Client: The target is a bacterial DUF1499 domain-containing protein: MRDLPPCPATPNCVSTQAVRSRQRMDPIPYAGPLRAARARMLAVLQALPRTRIVEEGADVLRAECHSLVFRFVDDVEIRFDDTAKLIHFRSASRLGRSDFGVNRERMDHLRKAFLGGS

The starting nanobody, numbered sequentially along its chain, is: EVQLLESGGGLVQAGDSLRLSCAASGRTLSTYAMGWFRQAPGKEREFVAAISSSGDSTYYADSVKGRFTISRDNAKNTVYLQMNSLKPEDTAIYYCAAENPNPYTGGTVRDGEGYWGQGTQVTVSS

Co-folded model of the target and the binder:
Amino acid sequence: MRDLPPCPATPNCVSTQAVRSRQRMDPIPYAGPLRAARARMLAVLQALPRTRIVEEGADVLRAECHSLVFRFVDDVEIRFDDTAKLIHFRSASRLGRSDFGVNRERMDHLRKAFLGGS
Amino acid sequence: EVQLLESGGGLVQAGDSLRLSCAASGRTLSTYAMGWFRQAPGKEREFVAAISSSGDSTYYADSVKGRFTISRDNAKNTVYLQMNSLKPEDTAIYYCAAENPNPYTGGTVRDGEGYWGQGTQVTVSS
């Protein structure tokens, strides 16, 4: 599994591989084959508002999420560790310092939708 | 309900300065990004400037960098645009805008919230 880009020090980035505890989140566990987990996460990403899938690789998904009015961009990167059966991710704003929790809330939503979406 | 009210527009000569204000009512917008767009006659509305909710990040269109400054006063629920070295090309209706880009409130995915003012005319004569 390739490493995610590191988070900058600014509080507008969260990652399962972040060294700073305020930016850290737990990876998402999955069961079954990688291809099925990837397809499920792709569907979850495609359901997000103003989200464009910019890369679909065998073990990676990348998306851009745009805000409604000013079209600010947040970058989402998803990587699958099929040996550990874990999904690692990074969600980060391109500009500014504060996102008021949008990146963390996005990834919390994706986790819920992926795991059981009930 | 949220309302945005722009003020400070007018007729000035090239080289002059103006300061626009946008006061928000109905809700405190301290968690919102705020900013300005403008629309000249016969043209599409274009981005001018934006400021993050905390005020620590500012963004400008290339055509106004170095001449315009955006700022905010969250205690007054107001955003400002200081426009220096005005040019005839800056003539437009200037619209205040606000956005809370968080669609995840309440555990459901919704569109973000966005608001627009009615606009204030800025006219720069040569």
């Amino acid at each position: 599994m390739r490493d995610l880009p590191p988070c900058p020090a600014t509080p507008n980035c969260v990652s399962t591989q972040a060294v700073r505890s305020r930016q850290r989140m737990d990876p998402i566990p999955y069961a079954g084959p990688l291809r099925a987990a990837r397809a499920r996460m792709l569907a979850v990403l495609q359901a997000l508002p103003r989200t464009r899938i910019v890369e679909e690789g065998a073990d990676v998904l990348r998306a851009e999420c745009h805000s409604l009015v000013f079209r600010f961009v947040d970058d989402v990167e998803i990587r699958f560790d099929d040996t550990a059966k874990l999904i690692h991710f990074r969600s980060a704003s391109r500009l500014g310092r504060s996102d008021f929790g949008v990146n963390r809330e996005r990834m919390d939503h994706l986790r819920k939708a992926f795991l059981g979406g009930s | 309900e949220v309302q945005l009210l722009e003020s400070g527009g007018g007729l000035v000569q090239a080289g002059d300065s103006l300061r626009l204000s946008c006061a928000a009512s109905g809700r405190t917008l301290s968690t919102y990004a705020m900013g300005w767009f403008r629309q000249a006659p016969g043209k599409e509305r274009e981005f001018v400037a934006a400021i993050s909710s905390s005020g620590d990040s500012t963004y400008y269109a290339d055509s106004v960098k170095g001449r315009f400054t955006i700022s905010r006063d969250n205690a007054k629920n107001t955003v400002y645009l200081q426009m220096n070295s005005l040019k005839p090309e800056d003539t437009a209706i200037y619209y205040c805008a606000a956005e809370n880009p968080n669609p995840y409130t309440g555990g459901t995915v919704r569109d973000g919230e966005g608001y627009w003012g009615q606009g204030t005319q800025v006219t720069v004569s040569s």

Consultant: All the structures and outcomes here are computed predictions, with no experimental check behind them.

Client: In the first step, does mutating the binder's Glu99 to Arg, Asn102 to Asp and Tyr104 to Val do anything to binding at all?

Consultant: Yes, it greatly weakens predicted binding. In CDR3, Glu99 hydrogen-bonds to the target's Ser67 and the backbone of Leu68 through Phe70, while Asn102 and Tyr104 bond to target Glu105 and Arg106. The variant cannot be placed reliably. Arginine probably cannot replace glutamate as a hydrogen-bond acceptor, though any of these mutations could contribute.

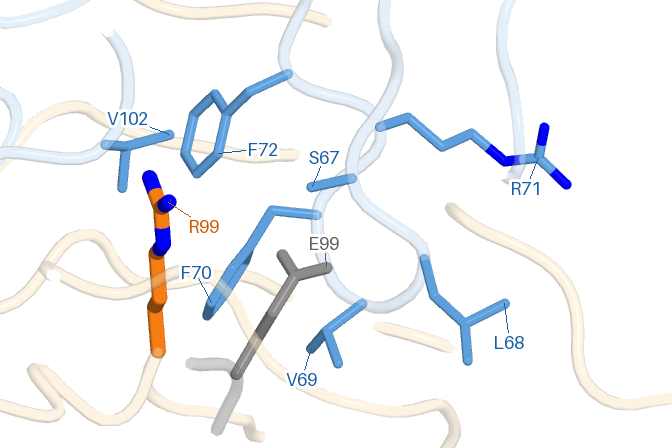
Glu99 to Arg near target Ser67 through Phe72, with the old side chain gray, the new one orange and target residues blue. In every panel, a dashed line is a polar contact in that particular model; the text follows the consensus of the predictions, so the two can differ.

Client: Is the variant with Ser57 to Tyr, Gly112 to Leu and Glu113 to Ser worse at binding than the running best?

Consultant: Yes, it is predicted to be worse, so the starting design stays. Ser57 in CDR2 bonds to the backbone of target Arg97, while the two CDR3 residues only graze the target. The variant's placement is too uncertain to show a cause.

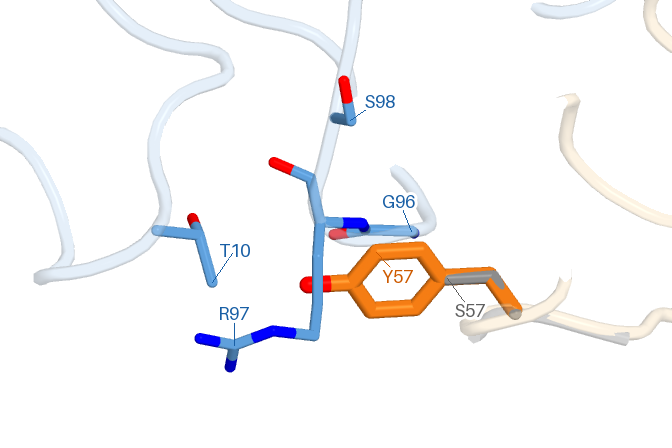
Ser57 to Tyr, overlaid on the earlier pose, near target Gly96, Arg97 and Ser98.

Client: Would Ser52 to Ile with Gly112 to Asp hurt the binder's grip?

Consultant: No, it should improve it, by the prediction, and this becomes the running best. Ser52 in CDR2 has no lasting contact, whereas isoleucine rests against target Phe72. Binder Thr31 also gains target Phe100. Asp112 finds no stable partner here, so added hydrophobic packing is the likelier explanation, although the mutations are not separated.

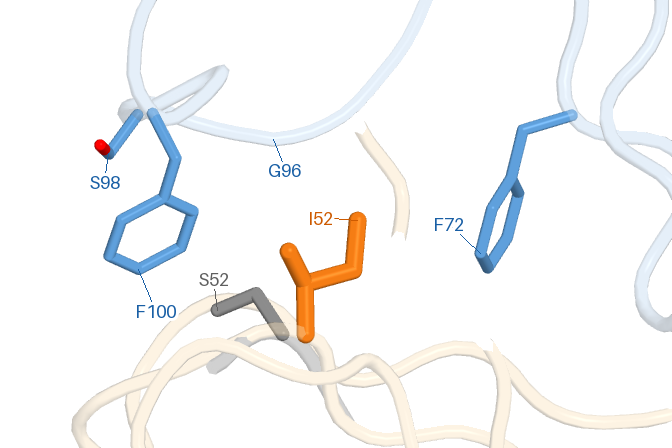
Ser52 to Ile near target Phe72 and Phe100.

Client: If the Pro101 to Leu variant were made, would it lose grip?

Consultant: No, its modelled grip tightens, and the mutation is kept. This CDR3 proline only brushes target Phe100 and Val102. Leucine reaches both Phe72 and Phe100, and its longer nonpolar side chain plausibly covers those rings better.

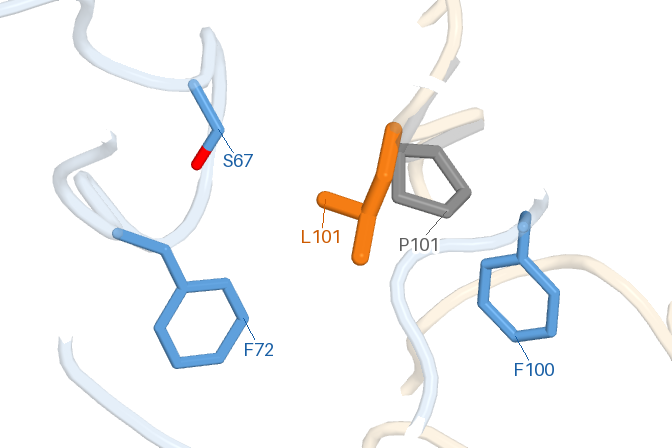
Pro101 to Leu near target Ser67, Phe72 and Phe100.

Client: Does combining Glu99 to Arg, Leu101 to Pro and Asn102 to Thr affect binding?

Consultant: Yes, predicted binding falls sharply, with no dependable pose. This step removes the glutamate that holds the target's Ser67 to Phe70 segment and the leucine against its aromatic rings. It also replaces Asn102, which now bonds to the backbone of target Phe100.

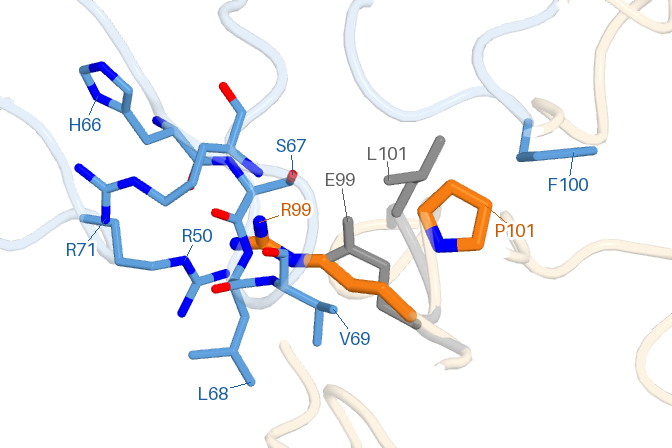
Glu99 to Arg and Leu101 to Pro, overlaid on the earlier pose, near target Ser67, Val69 and Phe100.

Client: Is Leu101 to Arg with Asn102 to Ile worse than the running best?

Consultant: Yes, it is computed to bind less well. Arg101 keeps target Phe72 and forms a salt bridge with Asp74, but loses Phe100. Ile102 lies against Phe100 without asparagine's backbone bond. The new charge pair apparently does not repay those losses.

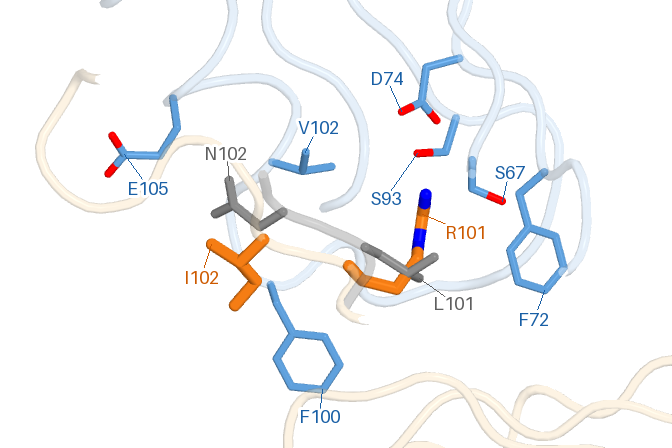
Leu101 to Arg and Asn102 to Ile near target Phe72, Asp74 and Phe100.

Client: Would Ser57 to Arg with Glu99 to Phe hurt the grip?

Consultant: Yes, binding is expected to be far weaker, and no convincing pose emerges. Both original residues hydrogen-bond to target backbone. Phenylalanine's side chain cannot do that, which suggests position 99 needs polar atoms despite its greasy neighbours, target Val69 and Phe70.

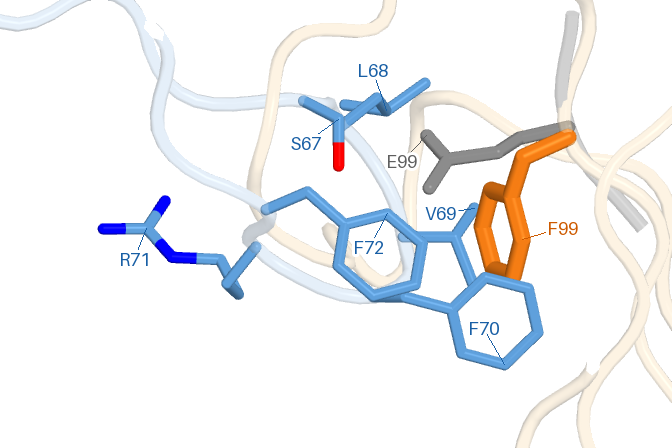
Glu99 to Phe, overlaid on the earlier pose, near target Ser67 through Phe72.

Client: If a variant had Gly35 to Val, Ala97 to Val and Asp111 to Ser, would it lose grip?

Consultant: Yes, its predicted grip loosens greatly. Position 97 trades target Phe70 for Val69, Val35 still only skims Phe70, and position 111 remains unengaged. Binder Ala33 and Phe37 lose Phe70, and Glu99 loses its bond to Ser67. Extra bulk may crowd the hollow that receives Phe70.

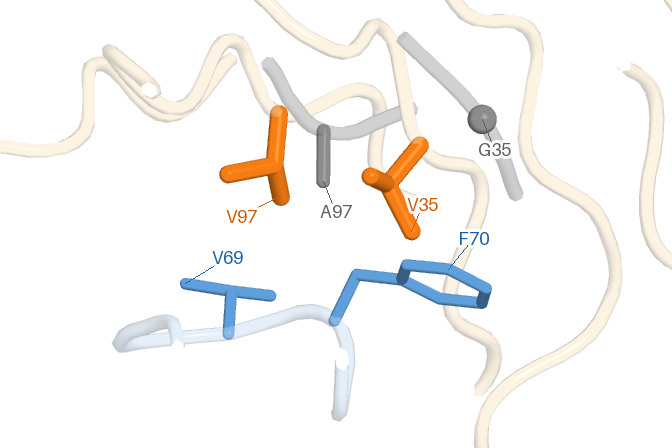
Ala97 to Val and Gly35 to Val near target Val69 and Phe70.

Client: Does Tyr104 to Leu alone do anything?

Consultant: Yes, it severely weakens modelled binding. The tyrosine spans target Leu48 and the helix residues Val102, Glu105, Arg106 and His109. Leucine retains only His109, and binder Tyr59 and Asn102 lose their bonds to target backbone. A broad ring seems to suit this helix face.

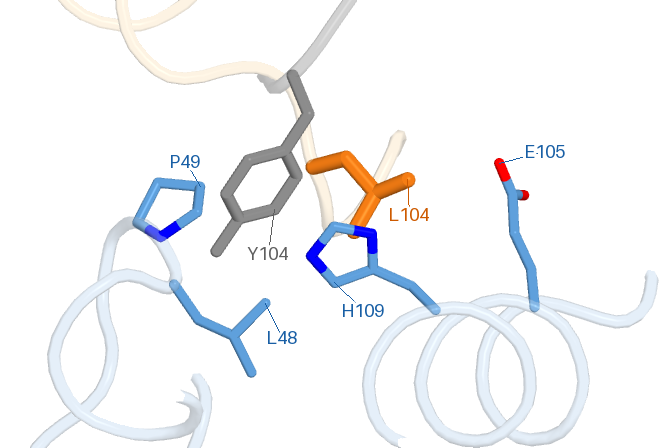
Tyr104 to Leu near target Leu48, Glu105 and His109, with the old binder overlaid on the new pose.

Client: Is the variant with Tyr32 to Phe, Asn102 to Leu and Val109 to Tyr worse than the running best?

Consultant: No, it is predicted to be better, and all three carry forward. Leu102 gives up a backbone bond but nestles against target Phe100, Val102 and Glu105. Phe32 in CDR1 still grazes Phe100, and Tyr109 keeps target Pro49 while losing His109. Binder Ser57 loses its bond to Arg97, but the backbones of Gly106 and Gly107 gain bonds to target Glu105, with Gly106 also reaching Lys112. CDR3 may sit better along the helix, though no single mutation can take the credit.

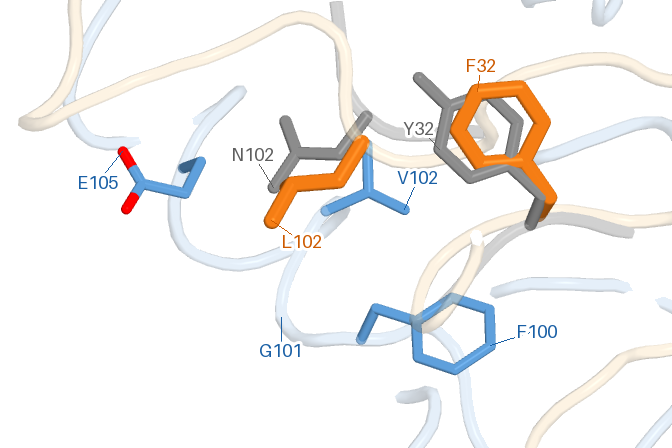
Asn102 to Leu and Tyr32 to Phe near target Phe100, Val102 and Glu105.

Client: Would Thr31 to Val with Tyr59 to Ala hurt the grip?

Consultant: Yes, predicted binding drops steeply. Val31 keeps threonine's contact with target Phe100. Tyr59 in CDR2 lies against target Phe72 and Leu95 and bonds to the Gly96 backbone, whereas alanine scarcely reaches Leu95. Losing the ring and hydroxyl is the likelier cause.

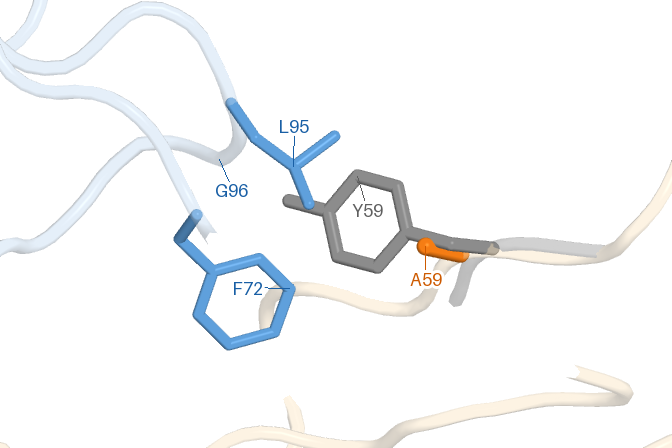
Tyr59 to Ala near target Phe72, Leu95 and Gly96.

Client: If the Leu102 to Phe variant were made, would it lose grip?

Consultant: Yes, its computed grip is much looser. Phenylalanine keeps target Phe100, Val102 and Glu105 and adds Gly101, so the contacts do not explain the result. Touching more residues need not mean fitting better.

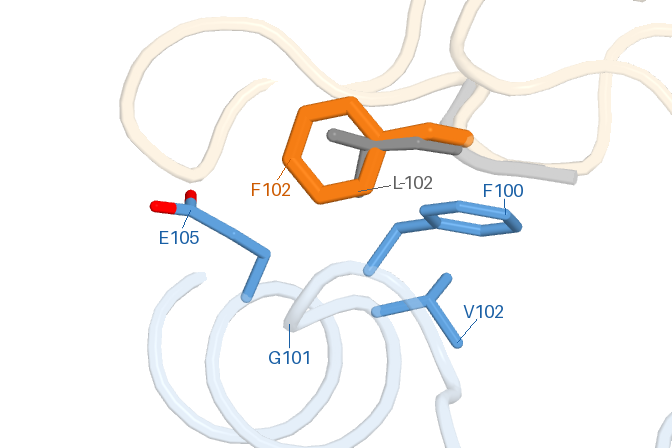
Leu102 to Phe near target Phe100, Gly101, Val102 and Glu105.

Client: Do Ser30 to Thr, Gly35 to Leu and Gly106 to Asn together change binding?

Consultant: Yes, they weaken it greatly in the prediction, and the binder shifts. Leu35 now presses on target Phe70, while binder Ala33 and Ala50 lose that ring. Asn106 lacks glycine's backbone bonds to the helix, and Thr30 loses a faint touch on target Phe100. Leucine may be taking space that Phe70 needs.

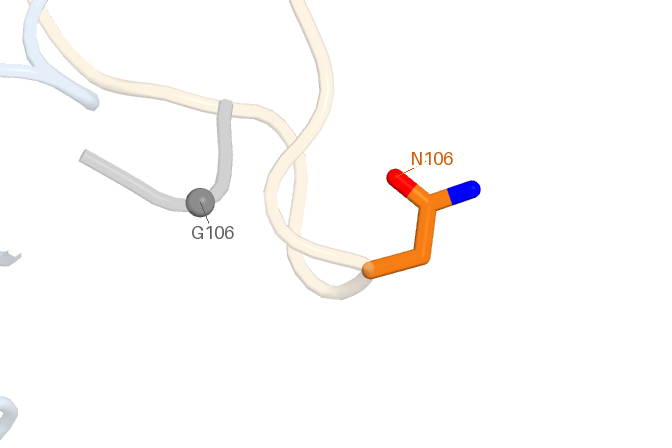
Gly106 to Asn, with the old binder overlaid on the new pose and no target residue close enough to draw.

Client: Is the variant with Ala50 to Gly, Ser57 to Thr and Gly107 to Ile worse than the running best?

Consultant: Yes, it is predicted to be far worse. Gly50 lacks the methyl group that meets target Phe70, and Thr57 stays peripheral. Ile107 loses glycine's backbone bonds to target Glu105 and His109, perhaps because a branched side chain keeps the loop off the helix.

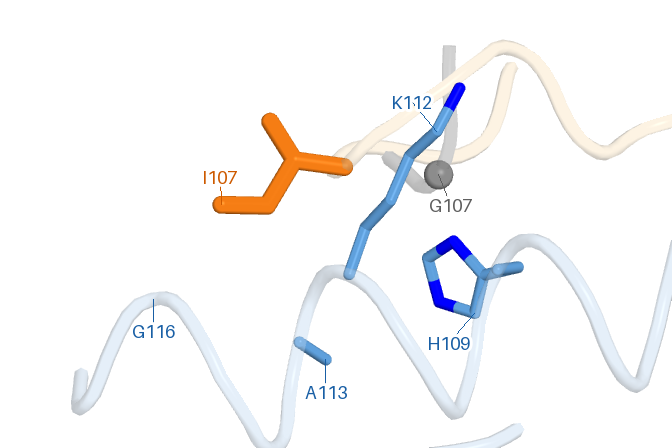
Gly107 to Ile near target His109 and Lys112, with the old binder overlaid on the new pose.

Client: Would Tyr109 to Glu hurt the binder's grip?

Consultant: Yes, expected binding is much weaker. Both side chains meet target Pro49, so the contacts leave this unexplained. A charged group may simply be a poorer partner for proline than an aromatic ring is.

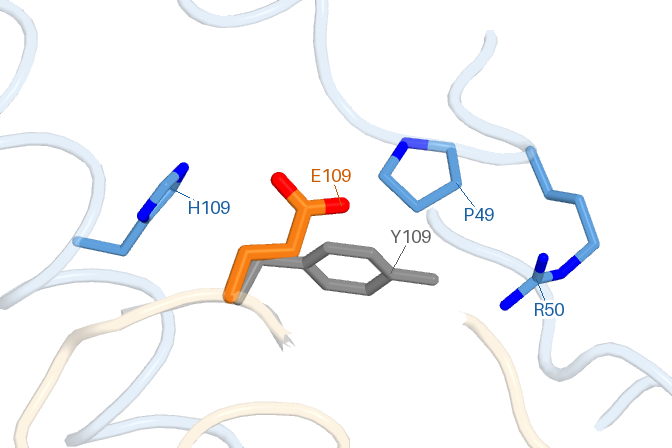
Tyr109 to Glu near target Pro49, Arg50 and His109.

Client: With Thr31 to Asn, Tyr104 to Gln and Asp112 to Pro, would the binder lose grip?

Consultant: Yes, the predicted loss is large. Gln104 holds none of tyrosine's helix contacts, and Asn31 only brushes target Phe100. In the running best, Asp112 forms a salt bridge with target Arg50, which uncharged proline can only lean against. Each loss could contribute.

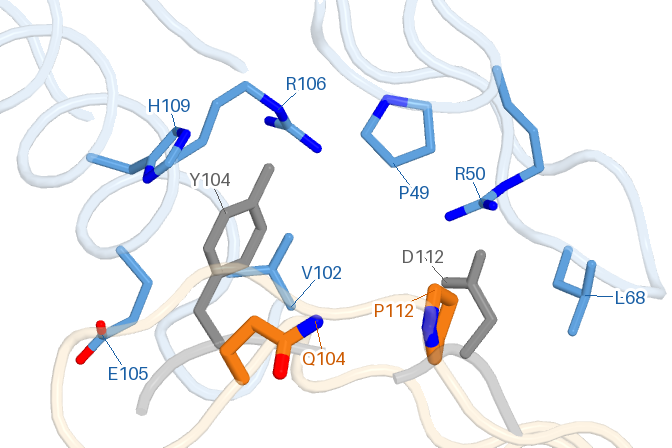
Tyr104 to Gln and Asp112 to Pro near target Arg50, Glu105, Arg106 and His109.

Client: Does Gly106 to Val do anything to binding at all?

Consultant: Yes, modelled binding becomes far weaker. The backbone bonds to target Glu105 and Lys112 give way to glancing contact. Glycine probably permits a close approach or a backbone shape that larger residues resist, which also fits the lost bonds with asparagine.

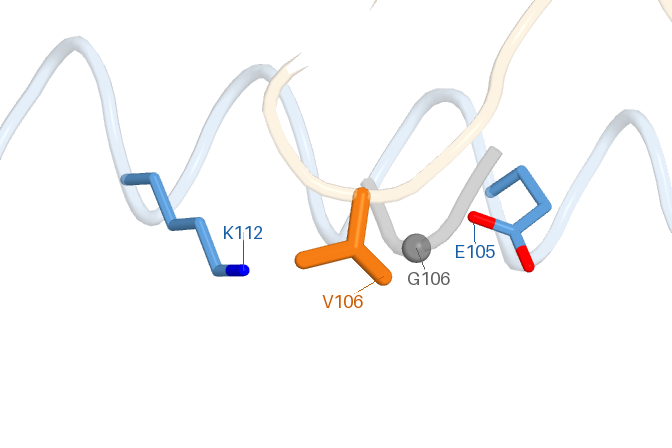
Gly106 to Val near target Glu105 and Lys112.

Client: Is the variant with Ala33 to Lys, Gly35 to Asn and Ser54 to Val worse than the running best?

Consultant: Yes, it is predicted to be much worse and has no trustworthy pose. Ala33 in CDR1 sits against target Phe70 and Phe72, Gly35 borders Phe70, and Ser54 in CDR2 meets Phe100. Larger polar residues at 33 and 35 plausibly disrupt a snug nonpolar site.

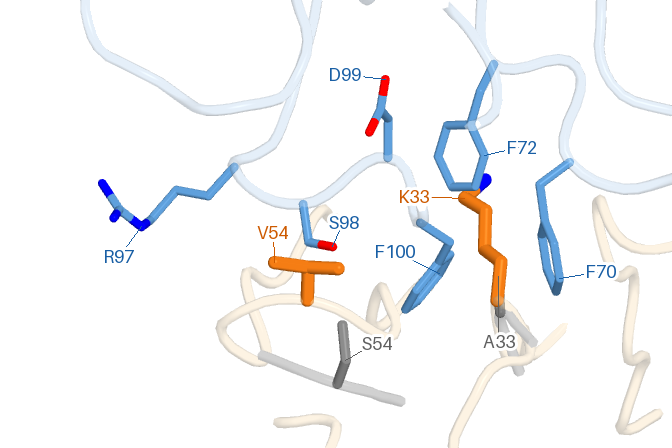
Ala33 to Lys and Ser54 to Val, overlaid on the earlier pose, near target Phe70, Phe72 and Phe100.

Client: Which design is best overall?

Consultant: The one carrying Tyr32 to Phe, Ser52 to Ile, Pro101 to Leu, Asn102 to Leu, Val109 to Tyr and Gly112 to Asp. Its interface is confidently modelled, and it is predicted to bind far better than the start: EVQLLESGGGLVQAGDSLRLSCAASGRTLSTFAMGWFRQAPGKEREFVAAIISSGDSTYYADSVKGRFTISRDNAKNTVYLQMNSLKPEDTAIYYCAAENLLPYTGGTYRDDEGYWGQGTQVTVSS

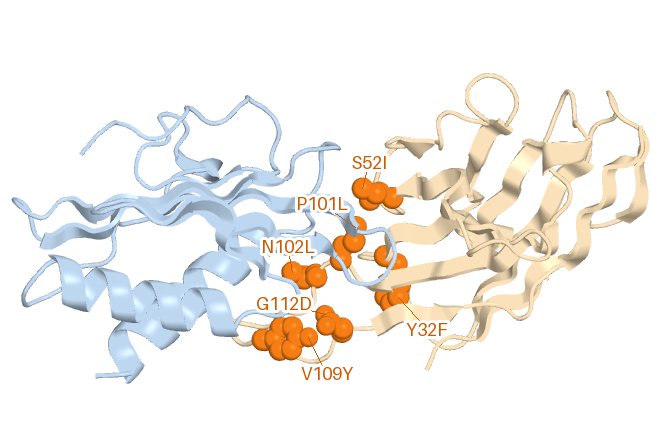
The whole final complex, with the target pale blue, the binder pale orange and the side chains that differ from the start as orange spheres.

Client: What does this target want from a binder?

Consultant: The predictions favor nonpolar cover for its phenylalanines. Target Phe70 fits among the binder's Phe37, Phe47 and small residues at 33, 35 and 50. Target Phe72 takes Tyr59 and Leu101, while Phe100 takes Ile52, Leu101 and Leu102 in the final design. Binder Glu99 supplies hydrogen bonds to the target's Ser67 to Phe70 segment.

Along the target helix, they favor the binder's Tyr104 ring and glycines at 106 and 107, with Tyr109 against target Pro49 and Asp112 beside Arg50. Single mutations argue against phenylalanine at binder position 102, leucine at 104, valine at 106 and glutamate at 109. Combined mutations suggest, less certainly, avoiding bulk around target Phe70 and any replacement of binder Glu99 or Tyr59.